# Substitutions in a minibinder against an actinomycete SCP domain-containing protein

The starting design was an 89-residue minibinder that laid three helices and a short terminal strand against an SCP domain-containing protein from Actinomycetes. All structures and outcomes here were computed, so they are plausible predictions that no measurement has confirmed.

Target sequence: MFDLVRRTALAAAAPAALLALTAAPAHAVAGGPTTEQVLMAEVVALTNQERMANGCGELAVDEELTIASVRQAHYMAATGDFGHIGWRGSTFETRTEAVGYDYVAAENIGWGYSGPDEVMVAWMNSPAHRANILNCTVRSFGAGVQRAANGTFYWTQVFGYR

Starting design: MADETFEEYVQDLLKNGKISKARAERYRSAYEQLTATSKSYEEILAQIDEEDRRNRGGDDDDLYPPPPPRDRDRDRDRDRDKDGKRFII

The binder's first two helices lay mainly along target residues P33 to Q49. Its third helix covered target I67, V70, R71, H74 and W87, and its last residue, I89, reached target H84. Each design was made from, and compared with, the best so far, called the baseline.

## Design 1: S40P/I89R

Binder S40, in a loop, had no steady target contact, while I89 formed a backbone hydrogen bond to target H84. Predicted affinity was essentially unchanged, and the baseline stayed. In a shifted pose, R89 met target F82, H84, I109 and H129, but contacts lost at target E63 and H74 may have offset these gains.

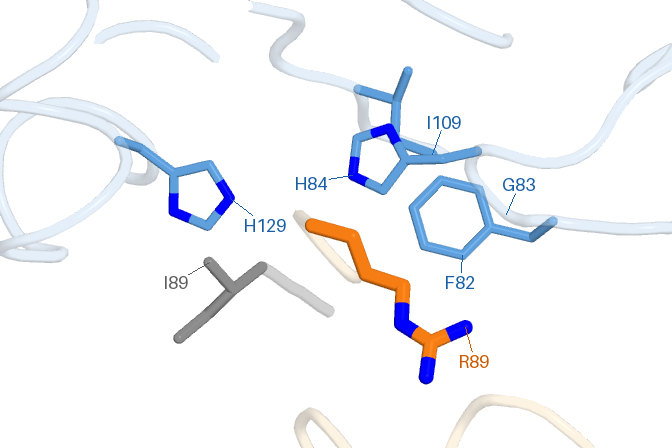
I89R near target F82, H84, I109 and H129, with the old side chain gray, the new one orange and target residues blue. Dashes in these pictures mark polar contacts in a single prediction; only those that persist from model to model count as bonds in the text.

## Design 2: L34Y/R78L

Binder L34, in helix 2, rested on target M40 and A41, and loop residue R78 grazed target D81 and F82. The design scored far below the baseline. It could not be placed reliably, so no contacts explain the result, although tyrosine may be too bulky for the leucine site.

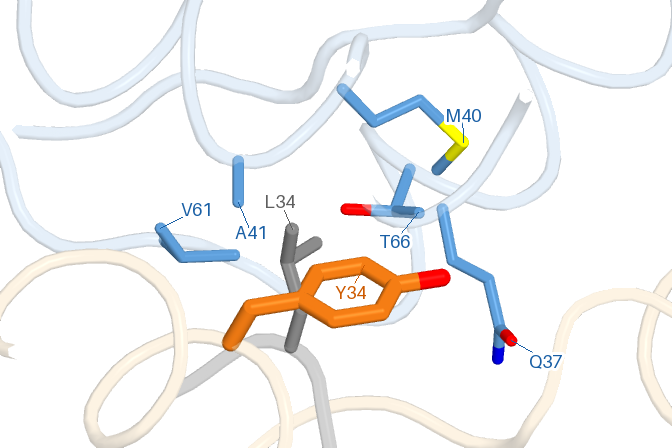
L34Y among target Q37, M40, A41, V61 and T66.

## Design 3: P66Y/R86H

Neither P66 nor R86, both in binder loops, touched the target steadily. Predicted affinity increased, and this became the baseline. The pose shifted, with Y66 lying against target S90, T94, R95 and A98, and H86 against target G112 and Y113. Both rings probably added useful packing, though their contributions were not separated.

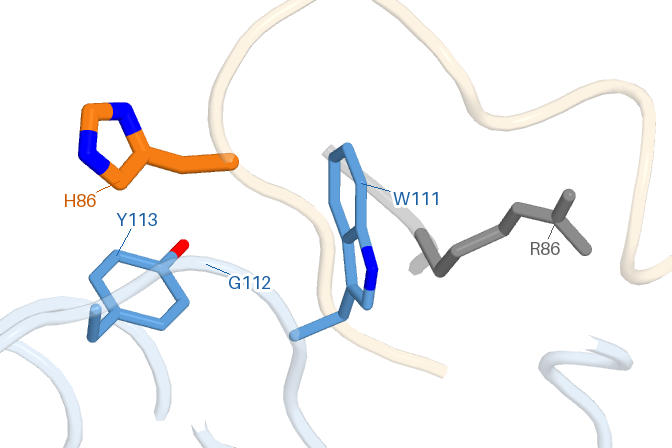
R86H beside target W111, G112 and Y113.

## Design 4: Q33L/R56G

Binder Q33, in helix 2, hydrogen-bonded to the backbone of target V61, and R56, in helix 3, leaned on target W87. The pair ranked far lower and gave no dependable pose. Leucine cannot make that side-chain hydrogen bond, and glycine removes packing and weakens helices, so either could have been responsible.

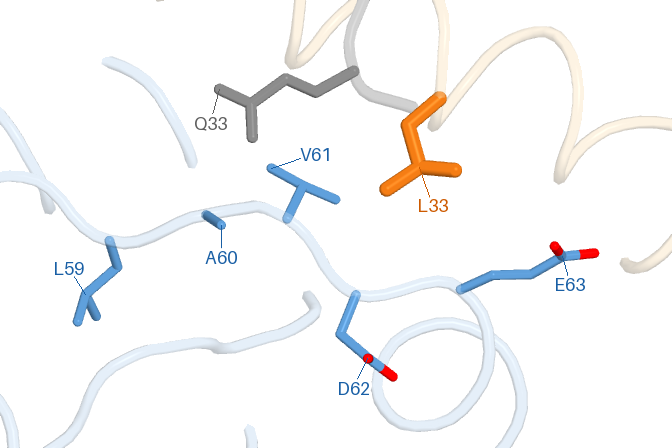
Q33L next to target residues L59 to E63.

## Design 5: R23Y/I89M

In helix 2, binder R23 touched target L46 and formed a salt bridge with target D117, while I89 sat against target F82 and I109. The modelled interface deteriorated sharply. M89 kept the strand's backbone bonds, but Y23 lost the salt bridge and hydrogen-bonded to target E42, as binder Y9 ceased to do. The missing charge pair and shifted pose were plausible causes.

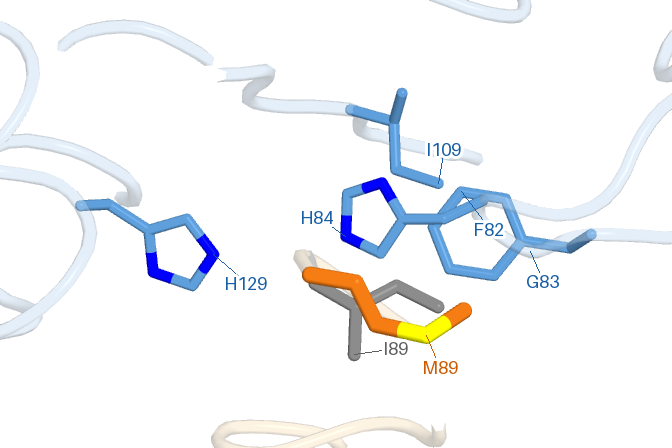
I89M with target F82, G83, H84, I109 and H129.

## Design 6: R26Q/L34Y

Binder R26, in helix 2, hydrogen-bonded to target Q49, and L34 contacted target M40 and A41. Predicted affinity decreased greatly, and no reliable placement emerged. This repeated the result of design 2, casting suspicion on L34Y, although it was never tested alone.

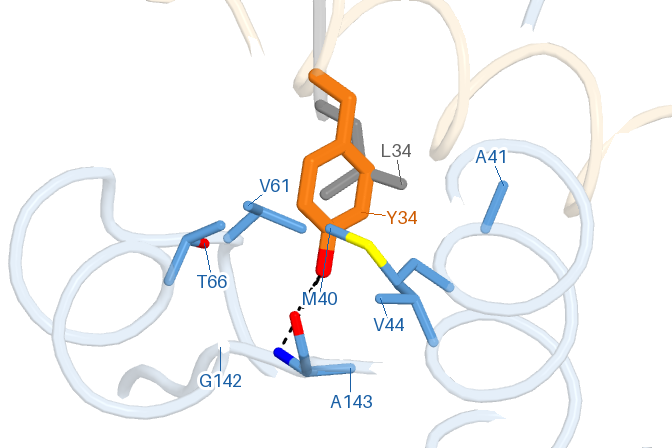
L34Y surrounded by target M40, A41, V44, V61 and T66.

## Design 7: S38T/I48V

Binder loop residue S38 hydrogen-bonded to target E63, and I48, in helix 3, lay on target V70, R71 and H74. The design scored above the baseline and replaced it. T38 packed against target E63 and T66, while V48 kept target R71 and H74. Adding one methyl group and removing another may have let the helices settle differently, since binder Y27, Y31 and Y41 all gained contacts.

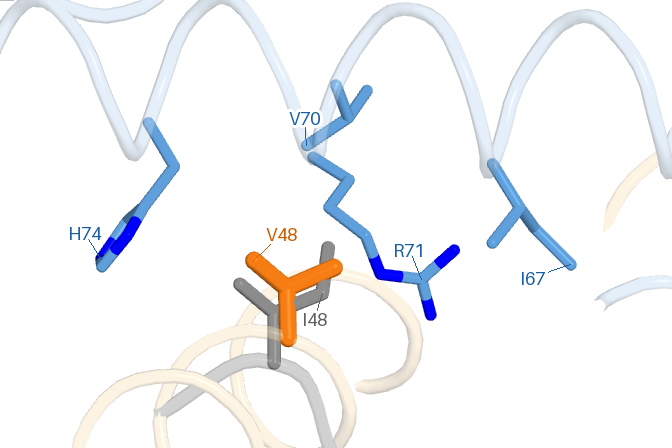
I48V facing target I67, V70, R71 and H74.

## Design 8: K39H/P67Y

In the binder's loops, K39 made a backbone hydrogen bond to target E63, and P67 rested on target T94. This design ranked far lower. H39 added a hydrogen bond to target E63, but Y67 only brushed target R88 and G89. The likely costs were the proline's packing and a shift that undid recent contacts of binder Y27, Y31 and T38.

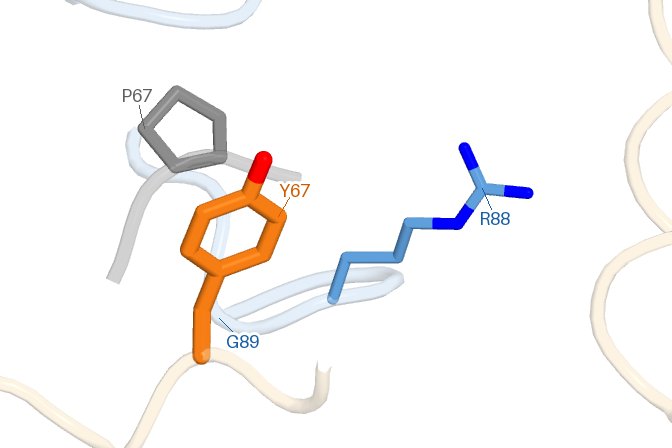
P67Y near target R88 and G89.

## Design 9: K39F/V48L

Binder K39 held target E63 through its backbone, and V48 touched target R71 and H74. A large decrease in predicted affinity followed. F39 kept the backbone bond and L48 also reached target V70, yet binder Y27, Y31 and T38 again lost contacts. Extra bulk at either position may have displaced the helices.

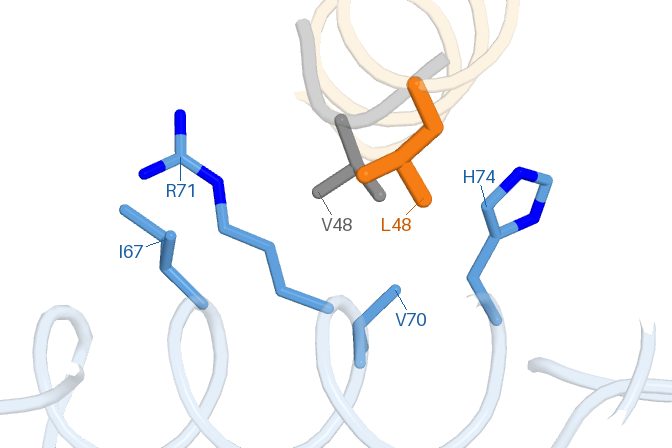
V48L against target I67, V70, R71 and H74.

## Design 10: D61N/R78Q

Binder loop residue D61 had no persistent partner, and R78 only skimmed target F82. The design scored level with the baseline and was not kept. Neither new amide engaged the target steadily, suggesting that these charges mattered little.

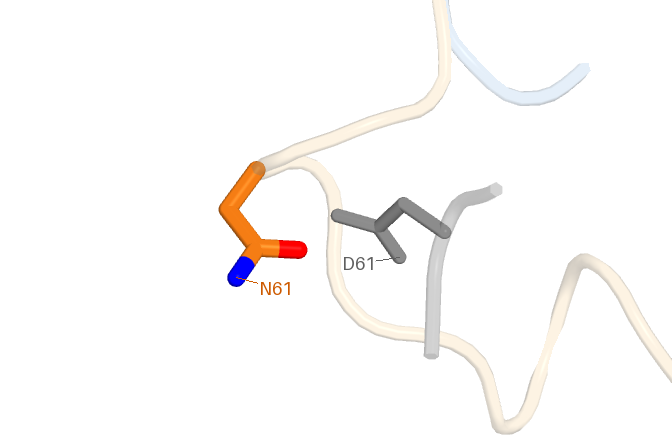
D61N, with no target residue close enough to draw.

## Design 11: A30G/Y66D

Binder A30, in helix 2, fitted against target V44 and A45, while Y66 covered target R88, S90 and T94. The modelled interface deteriorated markedly. G30 made only glancing contact, and D66 made none that lasted. Lost packing at either site could explain this, and glycine may also have loosened the helix.

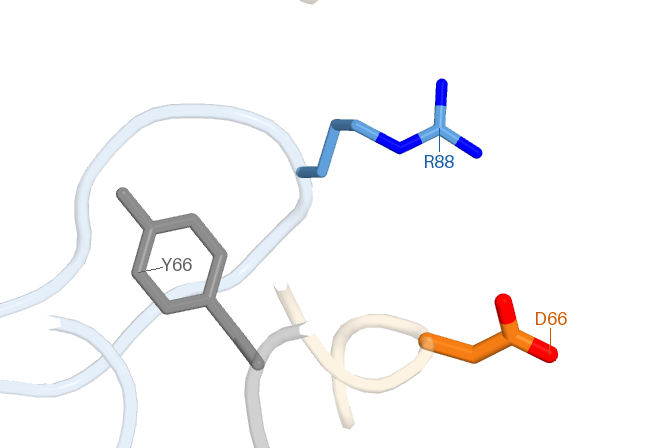
Y66D near target R88.

## Design 12: V48D/N55Q

In helix 3, binder V48 contacted target R71 and H74, and N55 contacted target W87 and R88. The result scored far below the baseline. D48 hydrogen-bonded to target H74 and Q55 to target R88, but the pose shifted. The new bonds perhaps could not repay the cost of partly burying a carboxylate.

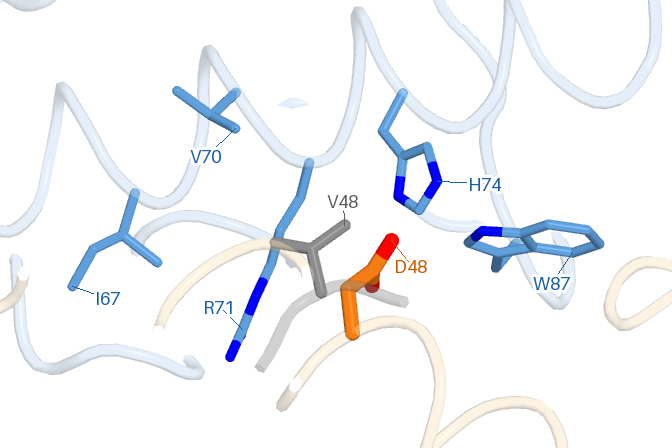
V48D with target I67, V70, R71, H74 and W87.

## Design 13: A30R/L34E

Binder A30 and L34 together covered a nonpolar patch formed by target M40, A41, V44 and A45. Predicted affinity decreased. R30 formed a salt bridge with target E42 and E34 hydrogen-bonded to target Q37, while binder Y9 lost its bond to target E42. The charged side chains apparently drew helix 2 toward polar partners and off part of the patch.

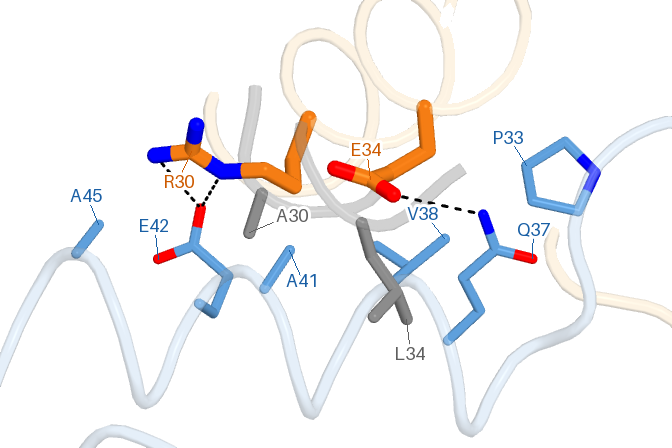
A30R/L34E alongside target P33, Q37, V38, A41, E42 and A45.

## Design 14: Y9K/R26F

Binder Y9, in helix 1, lay on target V38 and hydrogen-bonded to target E42, and R26 touched target Q49. The design ranked lower. F26 spread over target A45, N48, Q49 and M52, whereas K9 kept only target V38. Losing the tyrosine's hold on target E42 may have outweighed the new packing.

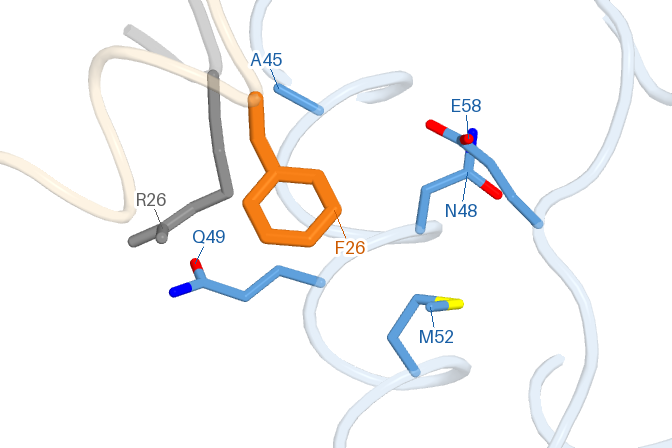
R26F beside target A45, N48, Q49, M52 and E58.

## Design 15: T5F/Y64I

Binder T5, in helix 1, touched target P33, and loop residue Y64 had no steady contact in this baseline. The modelled interface deteriorated. F5 met target H27, T34 and V38 instead, I64 remained unengaged, and binder Y66 lost target R88. These contacts do not clearly explain the decline.

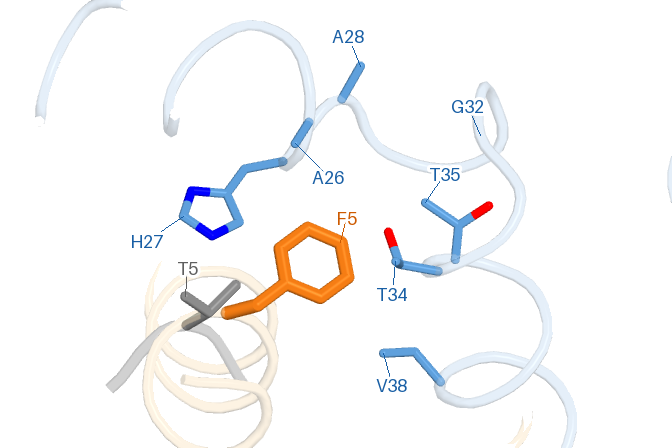
T5F near target H27, G32, T34 and V38.

## Design 16: S40P/E51I

Binder S40 still lacked a steady partner, and E51, in helix 3, formed a salt bridge with target R71. Predicted affinity increased, and both substitutions were carried forward. I51 packed against target R71, as did binder D52 in the shifted pose. Isoleucine may suit the arginine's aliphatic stem, while P40, still without lasting contact, may have stiffened the turn into helix 3. Neither effect was isolated.

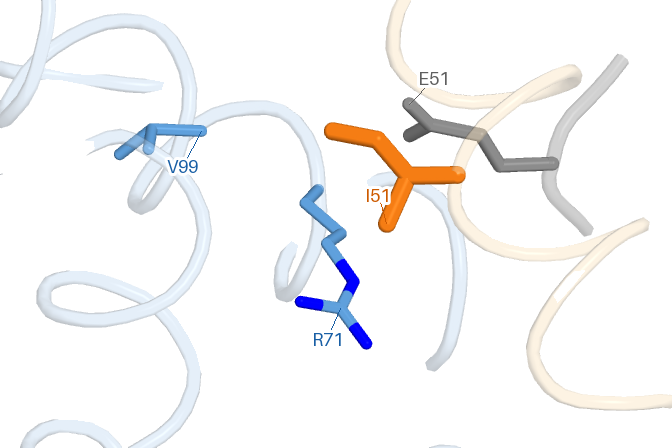
E51I with target R71 and V99.

## Design 17: D73N/R78K

Binder D73, in helix 4, had no stable contact, and R78 lightly touched target F82. The ranking hardly moved, and the baseline stood. Neither N73 nor K78 held the target, consistent with both positions being peripheral.

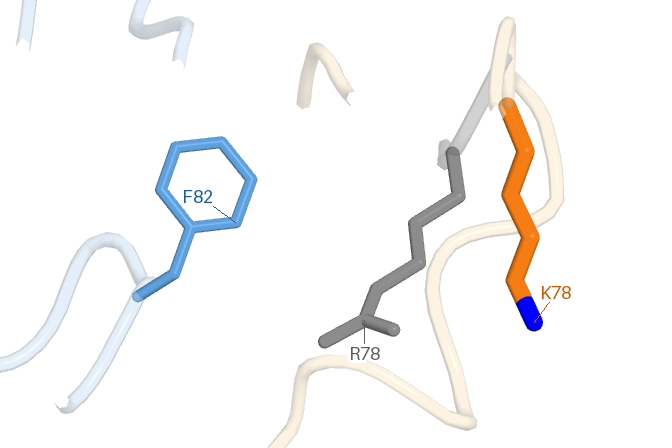
R78K near target F82.

## The final design: S38T/S40P/I48V/E51I/P66Y/R86H

Design 16 was the best overall. It ranked far higher than the starting design, and its interface was predicted with confidence.

Final sequence: MADETFEEYVQDLLKNGKISKARAERYRSAYEQLTATTKPYEEILAQVDEIDRRNRGGDDDDLYPYPPPRDRDRDRDRDRDKDGKHFII

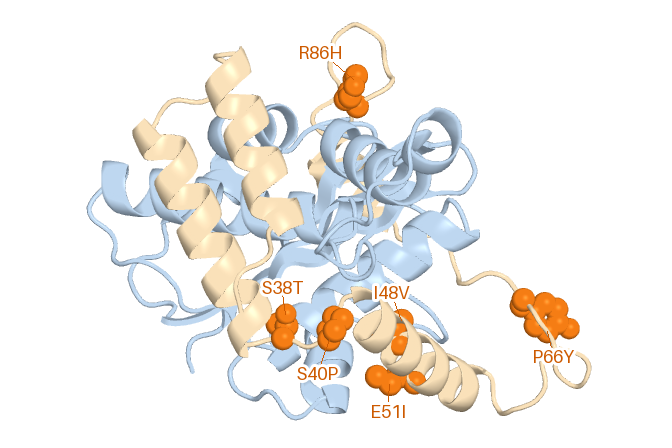
The final complex, with the target pale blue, the binder pale orange and side chains that differ from the start as orange spheres.

## What the predictions favor for this target

Because substitutions came in pairs, preferences at single positions are inferences. Against target M40 to A45, the predictions favor compact nonpolar side chains: alanine at binder position 30 and leucine at 34. Around them, they favor keeping polar anchors, with binder Y9 bonded to target E42, R23 paired with target D117, and Q33 bonded to the backbone of target V61.

Along target E63 to H74, they favor beta-branched residues at binder positions 38, 48 and 51 (threonine, valine and isoleucine), with proline accepted at 40. Binder Y41 and I44 add packing there, and D52 supplies a salt bridge to target R71. Further along the binder, the rings of Y66, P67 and H86 are favored, although only H86 remained in steady contact in the final model. The terminal strand, binder F87 to I89, pairs through its backbone with target W111 and I109.

The predictions argue against glycine or charge at binder position 30, tyrosine or charge at 34, leucine or aspartate at 48, and aromatic rings at 39. New contacts alone were a poor guide, since several designs gained hydrogen bonds or packing yet ranked lower as established contacts slipped.